Reading the interface between a minibinder and a plasmid stabilization protein

The starting design was a helical minibinder of 91 residues that lay with its fourth helix against its target, a plasmid stabilization protein from Sphingomonadales. All structures and binding outcomes here were computed, with no experimental measurements behind them.

Target sequence: MGYRIVVTPEARDQLDAIYDYIAYAATPDIARQFTDGIVDRLAMLTDYPRTGSPRHDLRPGLRTLAYRRRVTIAFMVEEAAVVVIGFYYGGQDFETMLRDEQS

Starting design: SKNEVLRYLEEGLSNPGEAGKIFSKLNDALERIAARAGKEGKKRLAKFLHRVDARLAKALVRAKKKGQKSLAQAIRKLRIQIQMLDQKITE

In silico complex, binder last:
Amino acid sequence: MGYRIVVTPEARDQLDAIYDYIAYAATPDIARQFTDGIVDRLAMLTDYPRTGSPRHDLRPGLRTLAYRRRVTIAFMVEEAAVVVIGFYYGGQDFETMLRDEQS
Amino acid sequence: SKNEVLRYLEEGLSNPGEAGKIFSKLNDALERIAARAGKEGKKRLAKFLHRVDARLAKALVRAKKKGQKSLAQAIRKLRIQIQMLDQKITE
């Protein structure tokens, strides 16, 4: 039936932080439109879970997908679910943040 | 209210072309209920969210079988929003 999409608590907090940043830097309406667009992109992973780029160099099983060249969506594909583990806004060094401490 | 949520659910499922807009209002209504709920109200809301999600799961299967891509996508988005809200209120 397609993959269930699960957003981790940490990823949800990061999405809220992106909203807060844009709402402060621009307007709440712009922030809402932008973060709604992110959730729309997540919904596509139900049928296309292996889209984006595999990043096993950062963490085994990791995939990333860019949203509007401003946000990196980090996720893992499991048997019946896509687990979204992070959202990283433009200026963040997401590769360092996602890299396992042993790598 | 929960009755408002159920009306939006029926309306969105019955109007595939407008489902995205209608389900946005549905999510707003859920957020308002969550914002006003105390501890016991959040427990009741979580049970309600599970019921709404179960209906959406069945509706998604039907929408995919009928080739209703726009409705299917709107359902998927709403289910993600419900999952995040359920997680937040049960923390």

In the middle of helix 4, binder Ile80 and Met84 covered a hydrophobic patch that included target Ile5, Val7, Leu15, Val39 and Leu42. Toward the start of that helix, binder Arg76 and Lys77 paired with target Asp47 and Asp40, respectively. At the far end, binder Gln83 and Gln87 hydrogen-bonded to the edge of a target strand, and binder Glu91 paired with target Arg12. From helix 2, binder Ser24 and Asp28 reached target Arg32. Every edit was made in the binder, on the running best, which at first was this design.

Step 1. Gln87Ile replaced a glutamine that hydrogen-bonded to the target's Val7 backbone and Arg12 and rested against Pro9 and Arg12. Once it was made, the binder was predicted to grip far more loosely than the running best. Isoleucine touched only target Pro9. Although hydrogen bonds appeared elsewhere, binder Glu91 lost its salt bridge to target Arg12, and binder Lys88 sat close to that like charge. A hydrophobic side chain probably suited this polar corner poorly.

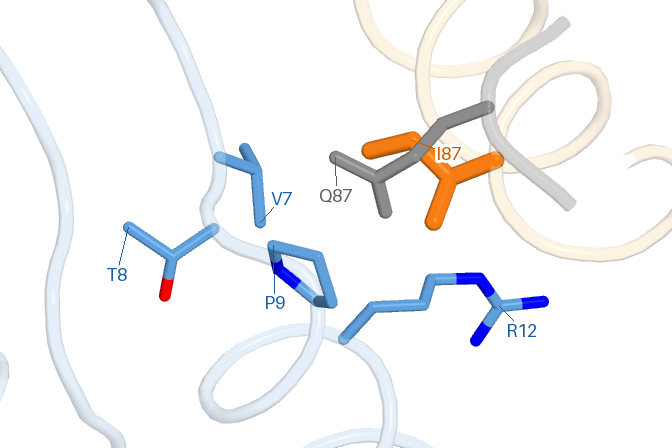
Gln87Ile is shown with the old side chain in gray, the new one in orange, and target Val7, Thr8, Pro9 and Arg12 in blue. Here and below, any dashes link polar atoms that lie close in one sampled model; the description keeps to bonds found in a majority of the models.

Step 2. Gln83Met and Glu91Val came together. Binder Gln83 had lain against target Val6 and bonded to the Val7 backbone, while Glu91, at the binder's tip, had paired with target Arg12. In the prediction, the variant bound far less strongly than the running best. It could not be placed reliably on the target. Neither new side chain could reproduce those polar contacts, a plausible cause, though the effects were not separated.

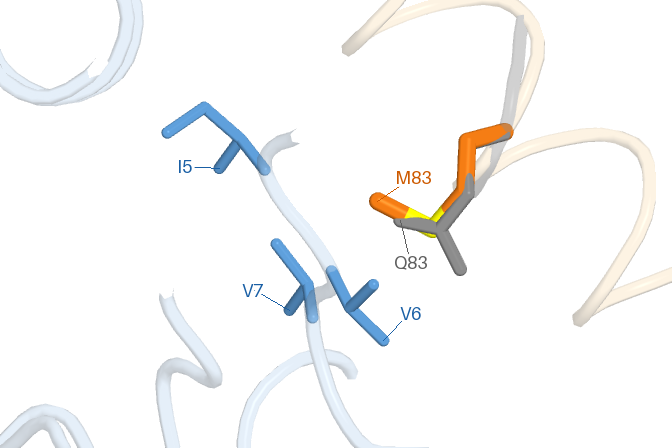
Gln83Met is shown beside target Ile5, Val6 and Val7.

Step 3. Glu91Tyr put a neutral ring in place of the acid paired with target Arg12. After this edit, the modelled binder held on much more loosely than the running best. Tyrosine settled on target Pro9, the salt bridge vanished, and binder Gln87 lost its contact with target Pro9 and its hydrogen bond to Arg12. The negative charge may have helped organize this end of the interface.

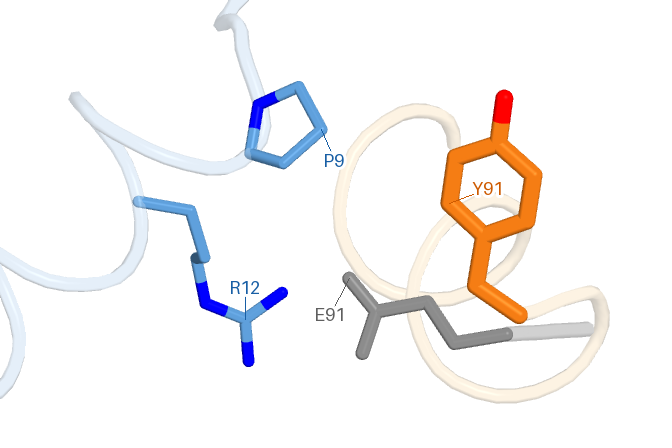
Glu91Tyr is shown with target Pro9 and Arg12.

Step 4. Arg76Ile and Met84Gln both altered helix 4. The arginine had touched target Ala43 and Thr46 and paired with Asp47; the methionine had nestled among target Val7, Arg12 and Leu15. Predicted affinity fell sharply, and no dependable bound arrangement emerged. Burying a polar amide in the methionine's largely hydrophobic site was a possible cost, but neither edit was tested alone.

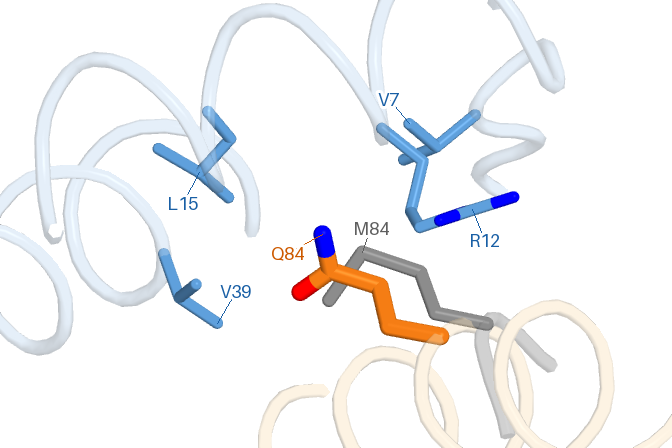
Met84Gln is shown among target Val7, Arg12, Leu15 and Val39.

Step 5. Asp28Pro changed the helix 2 partner of target Arg32, and Arg76Gly changed the residue spanning target Ala43, Thr46 and Asp47. With both made, the computed grip was looser than that of the running best. Proline kept no lasting contact and glycine only grazed target Ala43, although binder Lys88 gained a salt bridge to target Asp16. Both replacements tend to destabilize helices, so weakened structure and lost contacts could each have contributed.

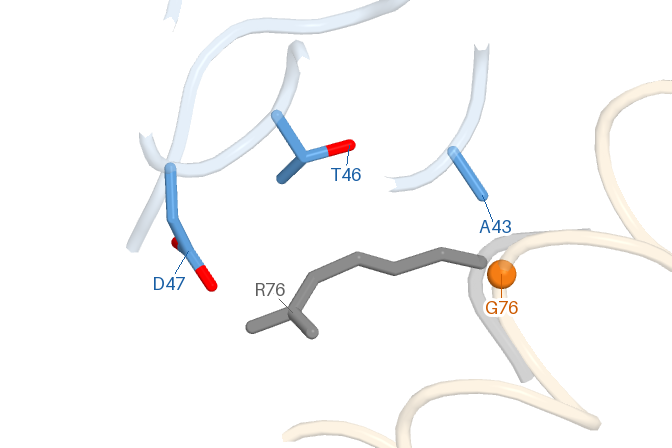
Arg76Gly is shown near target Ala43, Thr46 and Asp47.

Step 6. Arg51Lys exchanged positive residues at a helix 3 position with no persistent target contact. The variant was predicted to bind about as strongly as the running best. Lysine likewise stayed clear of the target, which probably explained the indifference. The starting design remained the running best.

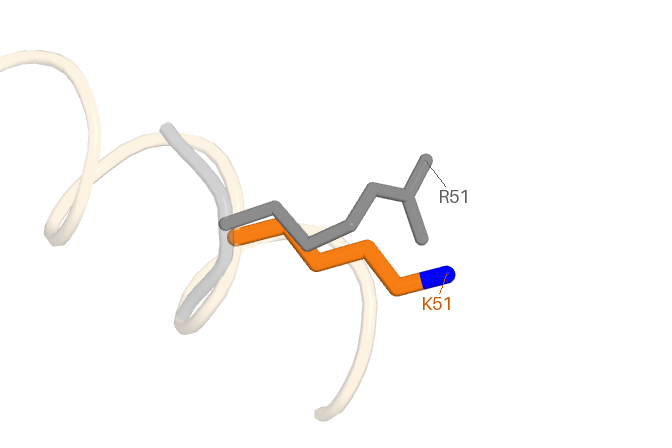
Arg51Lys is shown with no target residue near enough to draw.

Step 7. Gln81Tyr replaced a helix 4 glutamine that only brushed target Asp36 and Val39. Afterward, the binder was predicted to hold on far more tightly, and it became the running best. Tyrosine lay against target Val39 and hydrogen-bonded to Asp36, while binder Gln73 added a hydrogen bond to target Asp40. The site apparently suited both parts of tyrosine: a ring to cover the valine and a hydroxyl to reach the acid.

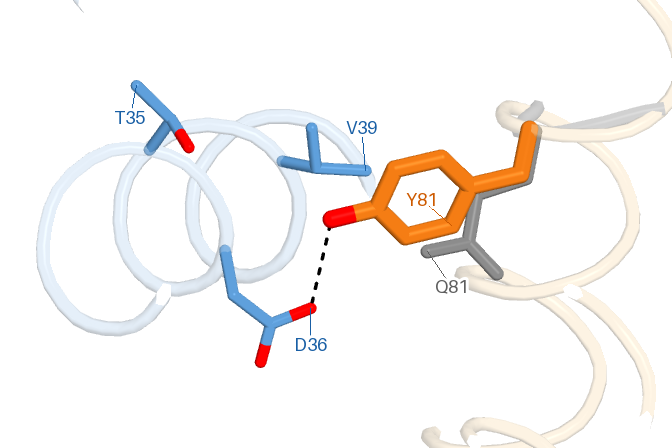
Gln81Tyr is shown with target Thr35, Asp36 and Val39.

Step 8. Lys21Arg, at a helix 2 position without stable target contact, accompanied Tyr81His, which changed the ring engaging target Asp36 and Val39. Predicted affinity went down. Arginine found no lasting partner, and histidine kept the contact with target Val39 but not the bond to Asp36. Binder Ser24 and Asp28 also let go of target Arg32. Either histidine's shorter reach or a disturbance around helix 2 might have been responsible.

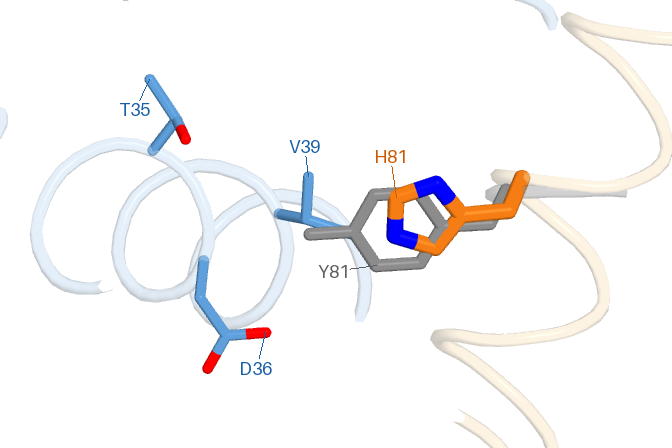
Tyr81His is shown beside target Thr35, Asp36 and Val39.

Step 9. Ile80Trp enlarged the residue seated among target Ile5, Val39, Leu42 and Ala43. Once it was made, the expected grip was far looser than that of the running best. The variant had no trustworthy placement, so its contacts were unknown. The bulky ring probably overfilled a site that fitted isoleucine, even though both side chains are hydrophobic.

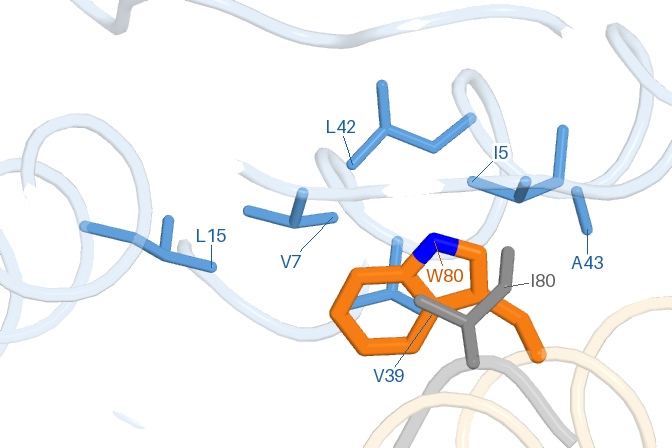
Ile80Trp is shown among target Ile5, Val7, Leu15, Val39, Leu42 and Ala43.

Step 10. Glu31Gln neutralized a helix 2 residue with no regular target partner, while Gln73His replaced a helix 4 residue hydrogen-bonded to the side chain and backbone of target Asp40. The variant was computed to bind more strongly, and both edits entered the running best. Histidine kept a hydrogen bond to target Asp40 and pressed against Asp40, Ala43 and Met44. Elsewhere, binder Lys64 lost a salt bridge to target Asp47, and binder Arg76 left target Ala43. The ring's broader packing was the likelier benefit, since binder Gln31 remained off the interface, but the edits were not isolated.

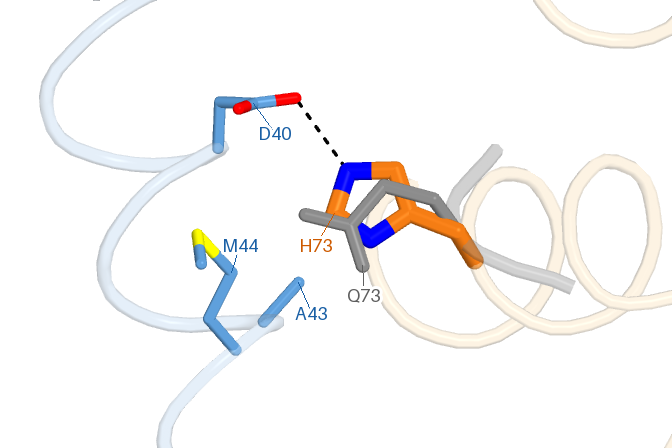
Gln73His is shown with target Asp40, Ala43 and Met44.

Step 11. Gln87Tyr returned to the glutamine bonded to the target's Val7 backbone and Arg12. After this edit, the modelled binder held on more loosely than the running best. Tyrosine lay along target Val7, Thr8 and Pro9 without those bonds, and binder Glu91 came near the like-charged target Asp13. Added packing seemingly could not make up for putting a large, mostly nonpolar group in polar surroundings.

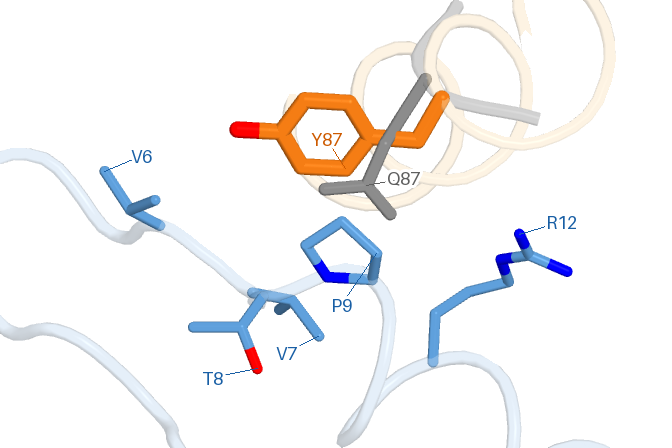
Gln87Tyr is shown beside target Val6, Val7, Thr8, Pro9 and Arg12.

Step 12. Lys64Arg changed a helix 3 residue that skimmed target Met1 and Gly2. Predicted affinity stayed about the same, and the edit was not kept. Arginine made fuller contact with target Met1, but chain ends are often mobile, so touching one may have offered little.

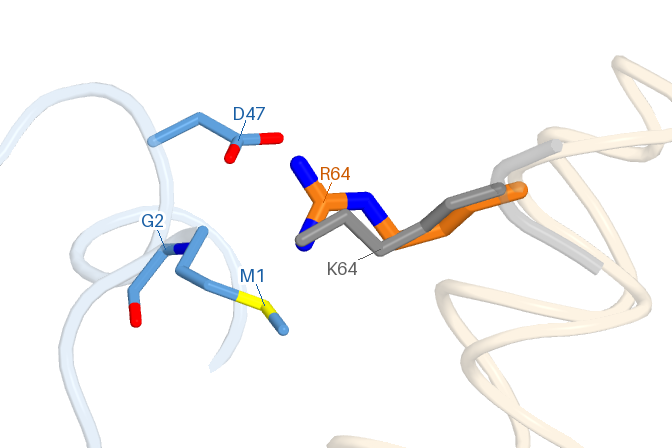
Lys64Arg is shown near target Met1, Gly2 and Asp47.

Step 13. Tyr81Gln restored the original residue where tyrosine had bonded to target Asp36 and covered Val39. With this edit made, the predicted grip was looser than that of the running best. Glutamine again scarcely reached either target residue. This reversal supported the inference that tyrosine's own contacts mattered, now in a different sequence background.

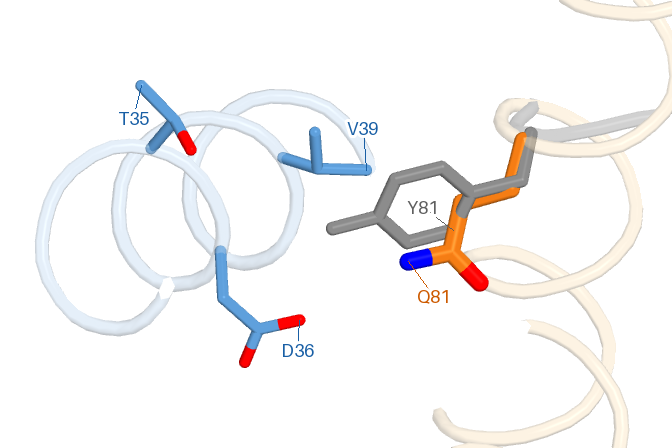
Tyr81Gln is shown with target Thr35, Asp36 and Val39.

Step 14. Ile80Arg placed a charge among target Ile5, Val39, Leu42 and Ala43, and Lys88Glu reversed the charge of a helix 4 residue lying against target Arg12. The variant was predicted to bind far less strongly than the running best, and its position on the target was uncertain. Burying arginine in a hydrophobic site was the likely problem, although the glutamate's share remained unknown.

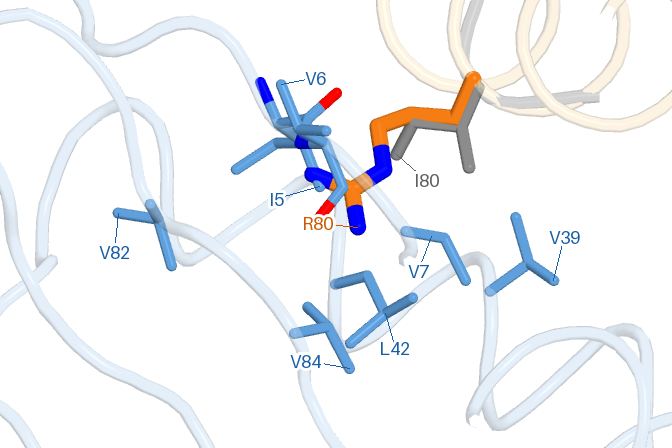
Ile80Arg is shown with the variant laid onto the earlier design's pose, near target Ile5, Val6, Val7, Val39, Leu42, Val82 and Val84.

Step 15. Arg76Val shortened the residue that by then touched target Thr46 and paired with Asp47. After this edit, the binder was expected to hold on more tightly, and it became the running best. Valine fitted against target Ala43 and Thr46. Binder Lys64 regained its salt bridge to target Asp47, and binder Gln83 bonded to the target's Ile5 backbone. Compact packing apparently sufficed here while another residue met the acid. Glycine had offered almost no packing, and the similar isoleucine had been tried only alongside Met84Gln.

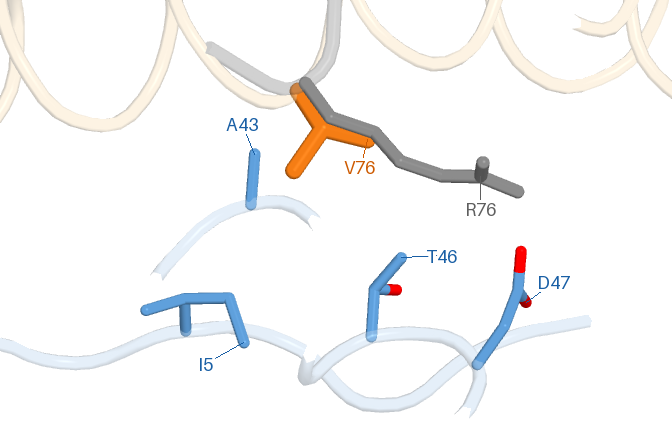
Arg76Val is shown beside target Ile5, Ala43, Thr46 and Asp47.

Step 16. Gln87Asp put a shorter, acidic residue at the position bonded to the target's Val7 backbone and Arg12. Predicted affinity was essentially unchanged, and the running best kept its glutamine. Aspartate made only glancing contact with those residues, and binder Gln83 lost its bond to target Ile5. The contacts did not explain this tolerance; perhaps attraction to the positive target Arg12 offset the missing bonds.

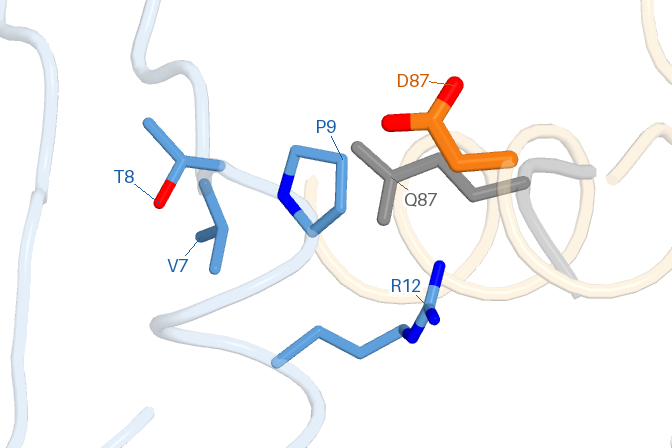
Gln87Asp is shown with target Val7, Thr8, Pro9 and Arg12.

The overall best design came from step 15. It carried Glu31Gln, Gln73His, Arg76Val and Gln81Tyr, had a confidently modelled interface, and was predicted to bind far more strongly than the start.

Final design: SKNEVLRYLEEGLSNPGEAGKIFSKLNDALQRIAARAGKEGKKRLAKFLHRVDARLAKALVRAKKKGQKSLAHAIVKLRIYIQMLDQKITE

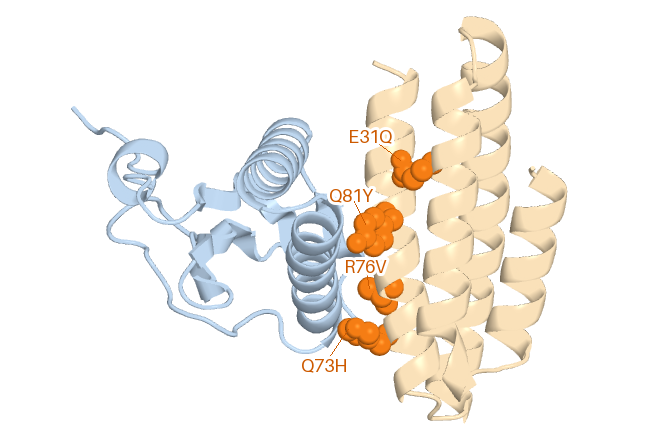
The whole final complex is shown with the target in pale blue, the binder in pale orange, and side chains that differ from the start as orange spheres.

The predictions favored an interface carried by binder helix 4, with Ile80 and Met84 as its hydrophobic center. Around that center, they favored binder Tyr81 covering target Val39 and reaching Asp36, and a compact binder Val76 against target Ala43 and Thr46, with binder Lys64 meeting target Asp47. Binder His73 beside target Asp40 also looked favorable, though it was tested only in a pair. At the polar end, they favored retaining binder Gln83 along the target strand, glutamine or aspartate at binder position 87, and the acidic binder Glu91 near target Arg12. The best design also preserved binder Lys77 against target Asp36 and Asp40, and the helix 2 contacts with target Arg32.

Within the binder, the predictions disfavored tryptophan at 80, glutamine at 81, isoleucine or tyrosine at 87, and tyrosine at 91. On the weaker evidence of paired edits, they also argued against charged or polar residues in the hydrophobic center, nonpolar replacements at 83 and 91, and proline or glycine in the contacting helices.